# Mutating a minibinder against a phage coil-containing protein

Our target was a coil-containing protein from an unclassified member of the Caudoviricetes, possibly just one domain of it.

Target sequence: MSTEWNGEGLPPVDVKCEWIGGGVAHGDWGVVIVRAYSGGYAWIEKLHDNSMHTVRGPAFFRKLETPQQREERERLEAAYHLYSIAMIANEDEPKSFDHFSKHNYKSGWIAVVIETAYQKA

Starting minibinder: MRLRRYLRGLGPEEKRAFLRALAPLRRATGRGESRWSEEQLLRIFRRAFEAWQADGVSAEEIVINMQPAAYYLAREARRRRR

Here is the predicted structure of the unmutated complex.
């Protein structure tokens, strides 16, 4: 179970990933492992309660984040939120999150988030 | 780190940009209206300024981004004192 899926195509068998139906509440992403593919179905194990589930395509899987990757994404989201507030206060329209995440000025906003422990509400 | 010591390490344009961006927070700190000490503010904005410089963000763009953030953080601190 040490192999990590890169998010392209379908998840490999026996590798952790996230599935849109895998969480506690409906529509929440949760950690699953695909145990088999057969006849257009995926047999998945939901890790939060070890229940087994069958999924018929198209399946909505995504790459599992490490705790560090999740923290980095959360910091970037907080940085974007603070950036957006600042832009609006300066009577400017903030760029999209996708643009912000790829632009070099994100680095200073991330630094502010780290130093102040700012979190998106 | 004291402000004067840090400023001696900056070029003229960088020094001007940093001082312009930090001015609202320094005024709030001098009036006791900031949740942050001067040392904390210097650490925050030095880190941010250096990160932007390392990524090639122009001094003018840095000032444009820092001033609203500085103002927002100062107001946040005033609200929390109540």
């Amino acid at each position: 179970m040490s192999t990590e899926w890169n998010g392209e195509g379908l998840p490999p068998v026996d590798v952790k990933c996230e599935w849109i139906g895998g969480g506690v509440a409906h529509g929440d992403w949760g950690v699953v492992i695909v145990r088999a593919y057969s006849g257009g179905y995926a047999w998945i194990e939901k890790l939060h309660d070890n229940s087994m589930h069958t999924v018929r395509g198209p399946a909505f899987f995504r790459k599992l984040e490490t705790p560090q990757q999740r923290e980095e994404r959360e910091r970037l989201e907080a940085a974007y939120h603070l950036y957006s507030i600042a832009m609006i206060a300066n009577e400017d329209e903030p760029k999209s999150f996708d643009h912000f995440s790829k632009h070099n000025y994100k680095s200073g906003w991330i630094a502010v988030v780290i130093e102040t422990a700012y979190q998106k509400a | 780190m004291r402000l004067r010591r840090y400023l001696r390490g900056l070029g003229p344009e960088e020094k001007r940009a940093f001082l312009r961006a930090l001015a609202p927070l320094r005024r709030a700190t001098g009036r006791g209206e900031s949740r942050w000490s001067e040392e904390q503010l210097l650490r925050i904005f030095r880190r941010a300024f250096e990160a932007w410089q390392a990524d090639g963000v122009s001094a003018e763009e840095i000032v444009i981004n820092m001033q609203p953030a500085a103002y927002y953080l100062a107001r946040e601190a005033r609200r929390r004192r109540r």

Every structure and outcome here was predicted by computer, and none was tested in the laboratory.

## 1. W52H

We began in the binder's third helix, where Trp52 lay against the target's Tyr105, Gly108 and Trp109 and hydrogen-bonded to the Tyr105 backbone. With W52H, the variant scored far below the starting design, our reference. It could not be placed reliably on the target, probably because histidine's smaller, more polar ring cannot cover the same surface.

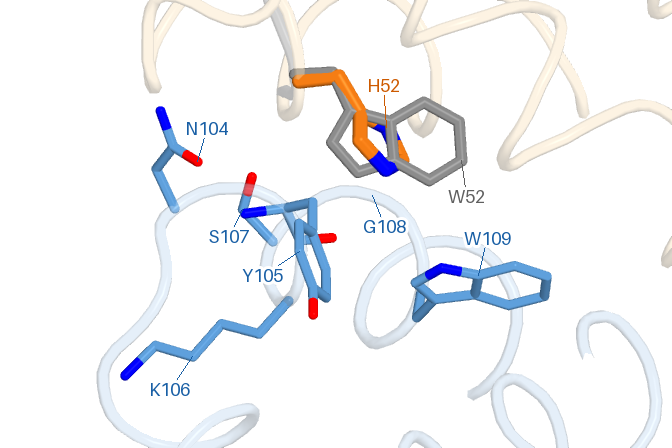
W52H near the target's Tyr105, Gly108 and Trp109, with the variant laid onto the earlier pose, the old side chain gray, the new one orange and target residues blue. In every panel, a dashed line is a polar contact in that particular model; some don't hold up in repeat predictions, and the text doesn't count them.

## 2. R47Y and I64A

Binder Arg47 formed a salt bridge with the target's Glu115, while Ile64 only grazed its Asn90. Mutating both gave a variant that ranked lower. Tyr47 still touched Glu115, without the charge pairing, and Ala64 made no lasting contact. Either loss could have been responsible.

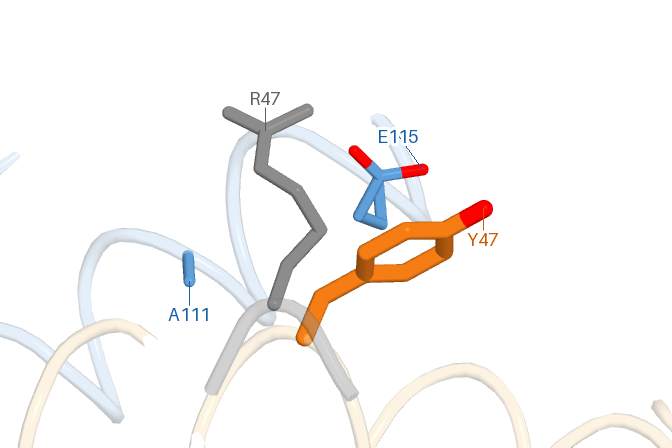
R47Y beside the target's Ala111 and Glu115.

## 3. V57P

Val57, in a binder loop, rested against the target's Asn104 and Tyr105. The proline variant underperformed in silico. It kept Asn104 but lost Tyr105, perhaps because proline's ring restricts how the loop can turn.

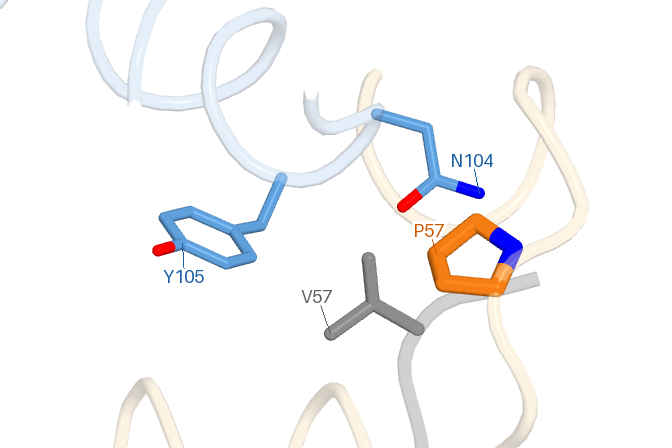
V57P beside the target's Asn104 and Tyr105.

## 4. A48Y

Back in helix 3, binder Ala48 sat against the target's Gly108. A48Y was predicted to destabilize the complex severely, and no dependable binding mode emerged. Glycine lets a neighboring helix come very close, which probably left no room for an aromatic ring.

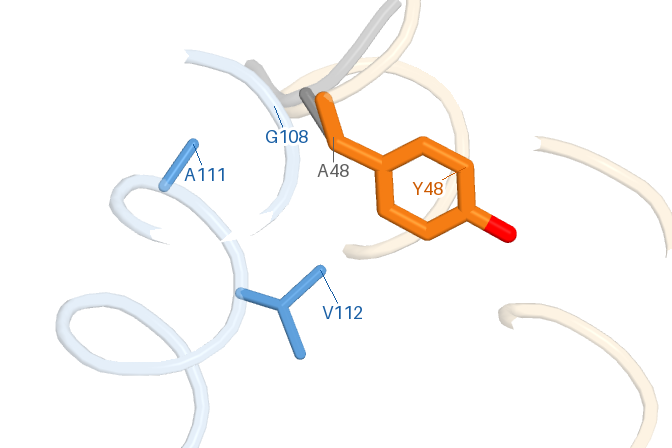
A48Y among the target's Gly108, Ala111 and Val112.

## 5. A48N

What about asparagine, much smaller than tyrosine, in place of the alanine facing the target's Gly108? This variant also ranked far lower, with its placement uncertain. Together, the two results suggested a tight space that suits little more than a methyl group.

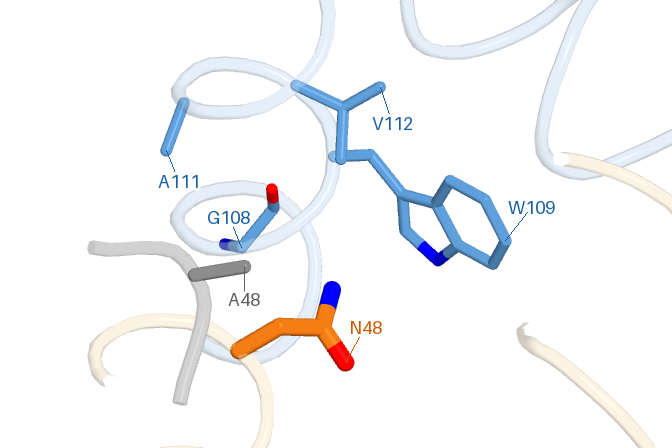
A48N among the target's Gly108, Trp109, Ala111 and Val112.

## 6. P68V

Pro68, in the binder's fourth helix, touched the target's Asn90. P68V scored below the reference and had no trustworthy docked arrangement. Proline's compact ring, or its effect on the helix's shape, may have mattered, though the contacts could not settle that.

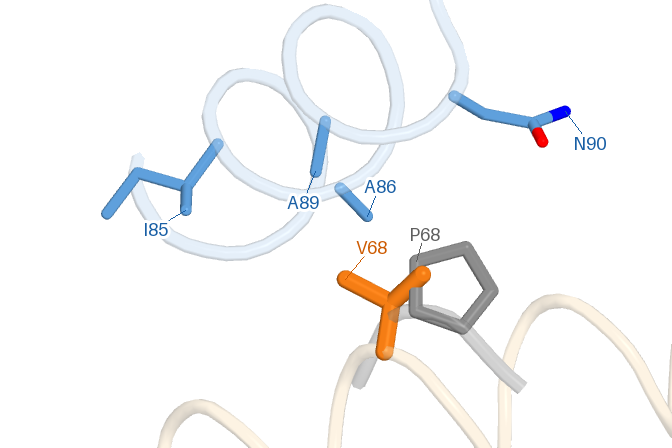
P68V near the target's Ala86, Ala89 and Asn90.

## 7. V57E

We returned to binder Val57, next to the target's Asn104 and Tyr105, this time with glutamate. The variant was predicted to bind much more weakly, and its position on the target was unresolved. A charged group was probably a poor substitute for a nonpolar contact with the tyrosine.

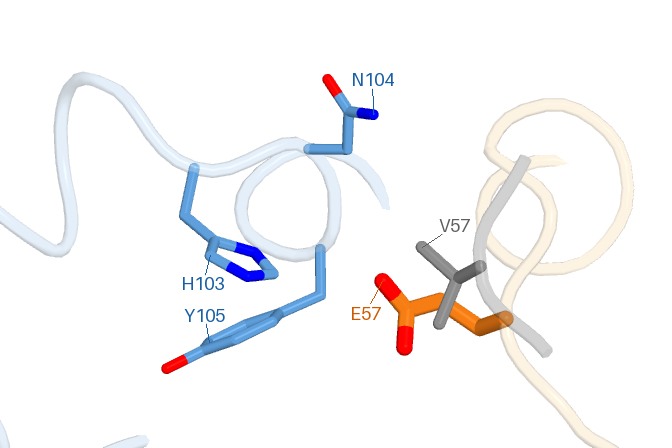
V57E near the target's His103, Asn104 and Tyr105.

## 8. D55M

Binder Asp55, in helix 3, hydrogen-bonded to the target's Ser107 and, through its own backbone, to Asn104. D55M ranked about level with the reference, which stayed in place. Methionine kept the backbone bond and leaned against both residues, so the bond to Ser107 seemed dispensable.

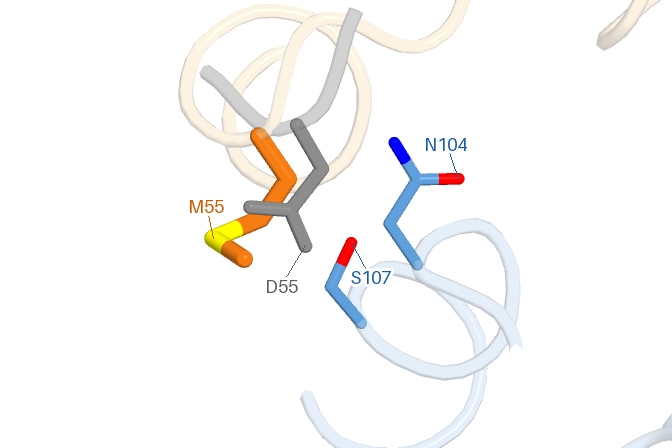
D55M beside the target's Asn104 and Ser107.

## 9. M1Q

Met1, at the binder's flexible tip, had no persistent contact with the target. M1Q outperformed the reference in silico and replaced it. Gln1 made no lasting contact either, although binder Glu61 now reached the target's Tyr105. The contacts did not explain how so distant a mutation helped.

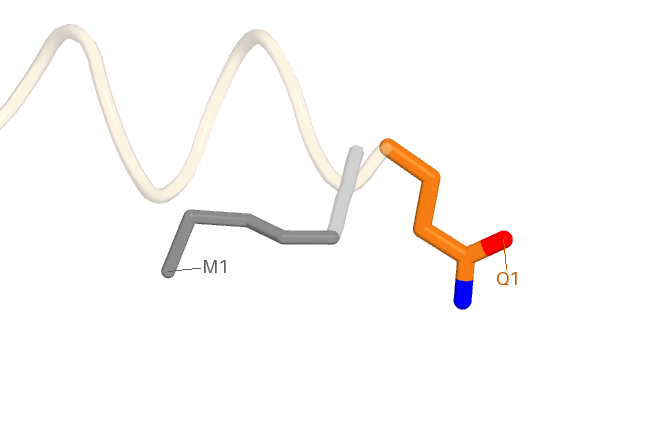
M1Q, with the old binder laid onto the new pose and no target residue close enough to draw.

## 10. D55A

Now binder Asp55, still bonded to the target's Asn104 and Ser107, became alanine. The ranking hardly moved, and we kept the reference. The backbone bond survived, but the binder shifted: its Leu25 met the target's Ala86, and its Thr29 met Leu82 and Thr116. Meanwhile, binder Glu61 and Asn65 let go of Tyr105 and Trp109, respectively, so gains and losses may have balanced.

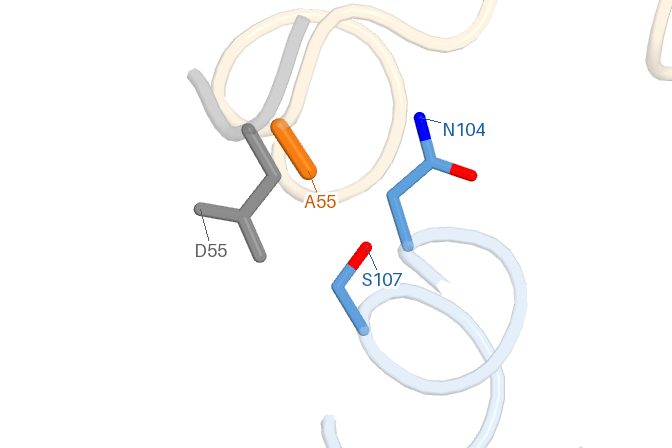
D55A beside the target's Asn104 and Ser107.

## 11. A69L

In helix 4, binder Ala69 touched the target's Trp109. A69L was predicted to stabilize the complex and became the reference. Leucine held on to Trp109 and also reached Val112, probably filling hydrophobic space that alanine had left open.

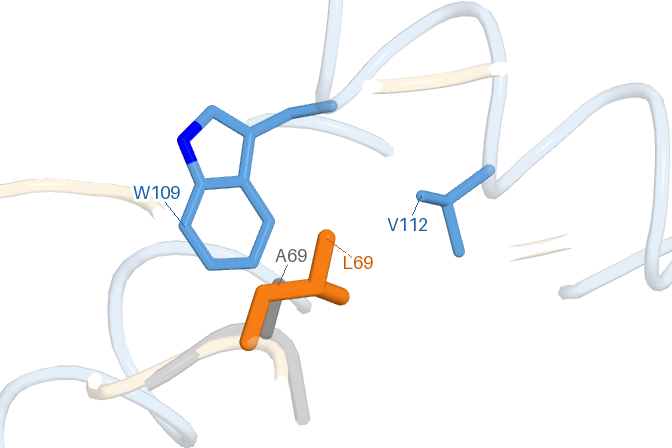
A69L beside the target's Trp109 and Val112.

## 12. Y72L

One turn along, binder Tyr72 lay against the target's Leu82 and Ala86. The leucine variant scored about the same and was not adopted. It retained only Ala86, which suggested that a smaller hydrophobic group could serve here.

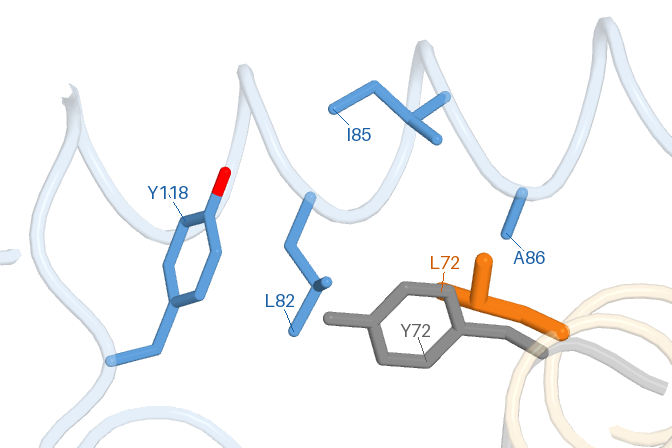
Y72L among the target's Leu82, Ile85, Ala86 and Tyr118.

## 13. N65L and Y71L

Binder Asn65 touched the target's Tyr105 and Trp109, hydrogen-bonding to the latter, while Tyr71 brushed Asn90. With leucine at both positions, predicted binding was essentially unchanged, so the reference stood. Leu65 only skimmed the two aromatics, and binder Glu61 lost Tyr105. However, Leu71 settled against Ala89 and Asn90, and binder Gln67 gained a hydrogen bond to Asn90. The changes may have offset each other.

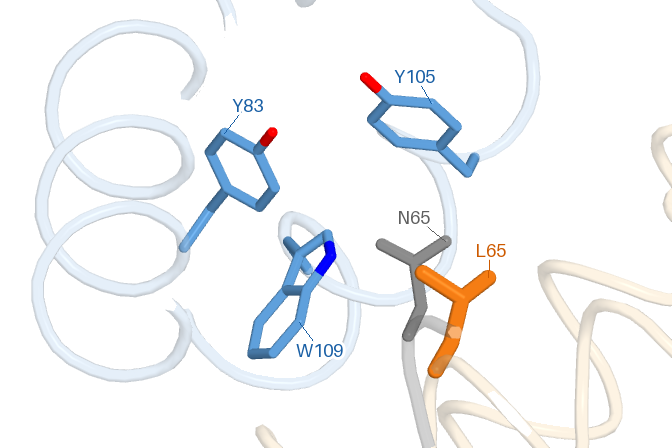
N65L near the target's Tyr83, Tyr105 and Trp109.

## 14. Y71K and R75I

Binder Tyr71 and Arg75 made only glancing contact with the target's Asn90 and Ala89, respectively. This double mutation ranked higher, and we carried both changes forward. Lys71 lay against Ala89 and Asn90, while Ile75 remained marginal at Ala89.

Elsewhere, binder Pro68 gained the target's Trp109 and Tyr72 gained Tyr118, although Asp55 lost its bond to Ser107 and Asn65 lost Tyr105. Helix 4 may have seated better, but neither mutation could be credited alone.

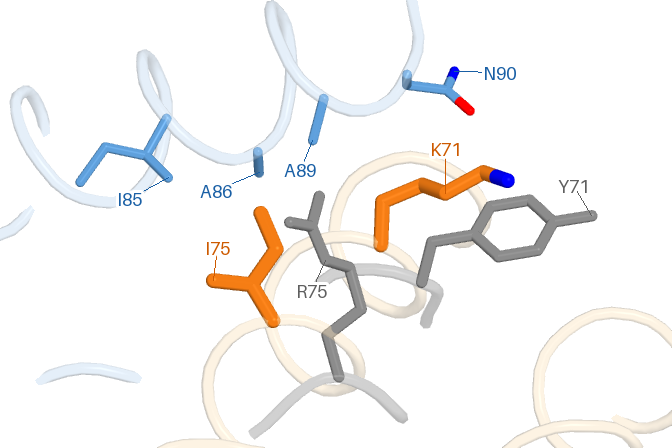
Y71K and R75I near the target's Ile85, Ala86, Ala89 and Asn90.

## 15. W36Y

Trp36, in a binder loop, rested on the target's Thr116. W36Y neither raised nor lowered the ranking appreciably and was set aside. Tyrosine scarcely reached Thr116, while binder Asn65 regained Tyr105. Close contact at this spot seemed to matter little.

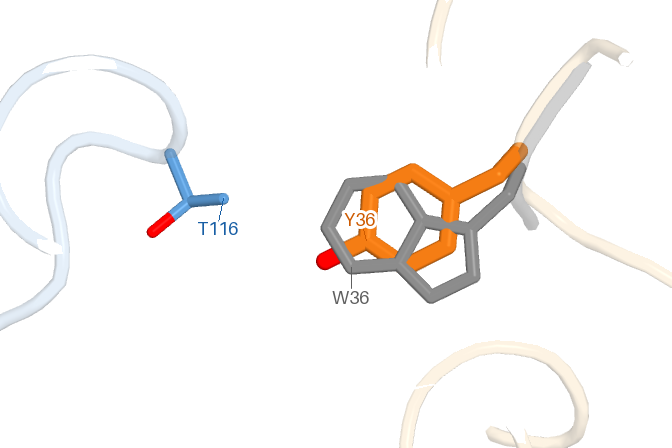
W36Y beside the target's Thr116.

## 16. I75L

Next, binder Ile75, in faint contact with the target's Ala89, became leucine. The variant scored on a par with the reference, which remained. Leu75 met Ala89 more fully and binder Tyr72 picked up Ile85, but these additions apparently contributed little.

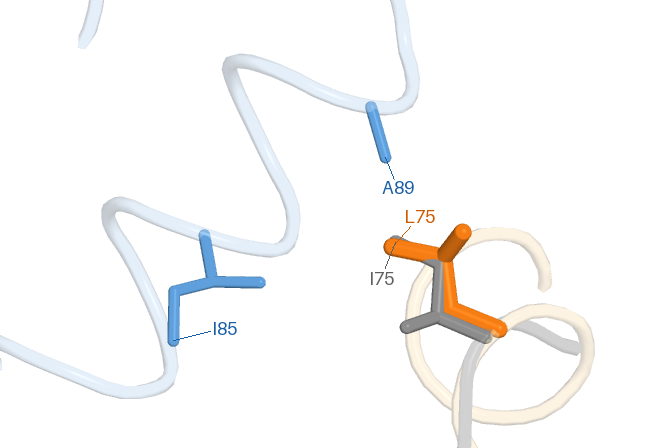
I75L beside the target's Ile85 and Ala89.

## 17. E61Q

Binder Glu61, in helix 4, lay against the target's Tyr105. Removing its charge with E61Q made no clear difference in silico, and the mutation was not kept. Glutamine touched Tyr105 only lightly, binder Asn65 lost its hydrogen bond to Trp109, and Tyr72 gained Ile85. Neither the charge nor that bond appeared essential.

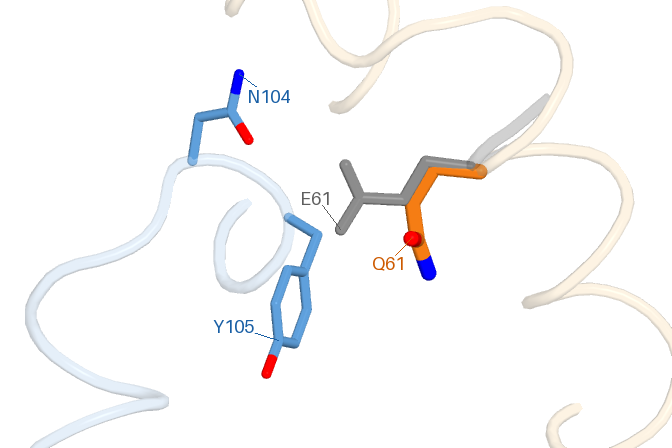
E61Q near the target's Asn104 and Tyr105.

## 18. Y72D

By now, binder Tyr72 touched the target's Leu82, Ala86 and Tyr118. With aspartate there, the variant was predicted to bind more weakly and was dropped. Asp72 kept Leu82 and Ala86 but lost Tyr118, while binder Asp55 recovered its bond to Ser107. Since leucine had been tolerated earlier, the likely problem was a charge on this nonpolar patch.

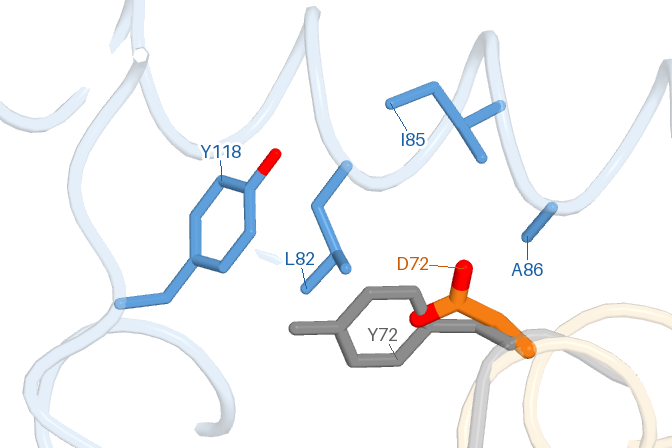
Y72D among the target's Leu82, Ile85, Ala86 and Tyr118.

## What this target wants from a binder

The best design was variant 14, carrying M1Q, A69L, Y71K and R75I. It ranked far above the starting design, with a confidently predicted interface.

Final sequence: QRLRRYLRGLGPEEKRAFLRALAPLRRATGRGESRWSEEQLLRIFRRAFEAWQADGVSAEEIVINMQPLAKYLAIEARRRRR

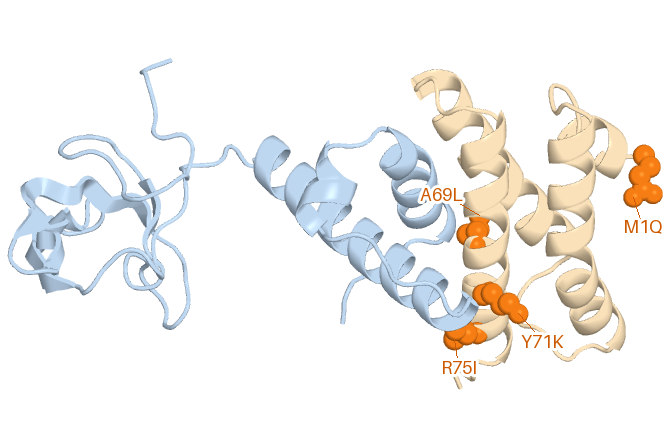
The final complex, with the target pale blue, the binder pale orange and side chains that differ from the start as orange spheres.

So what did the predictions favor? On binder helix 3, they favored tryptophan at 52, covering the target's Tyr105, Gly108 and Trp109, and a tiny side chain at 48, opposite Gly108. In the following loop, nonpolar Val57 beat both proline and glutamate. On helix 4, they favored proline at 68, leucine at 69 against the target's Trp109 and Val112, and a hydrophobic residue at 72 over Leu82 and Ala86. Lys71 and Ile75 helped as a pair.

The target's Glu115 had an arginine partner in both the starting and final models, first binder Arg47 and later Arg43, though that salt bridge was never tested alone. Binder positions 36, 55, 61 and 75 tolerated the substitutions tried.

Above all, the predictions argued against crowding the target's Gly108, shrinking binder Trp52, or placing an acidic side chain at binder position 57 or 72.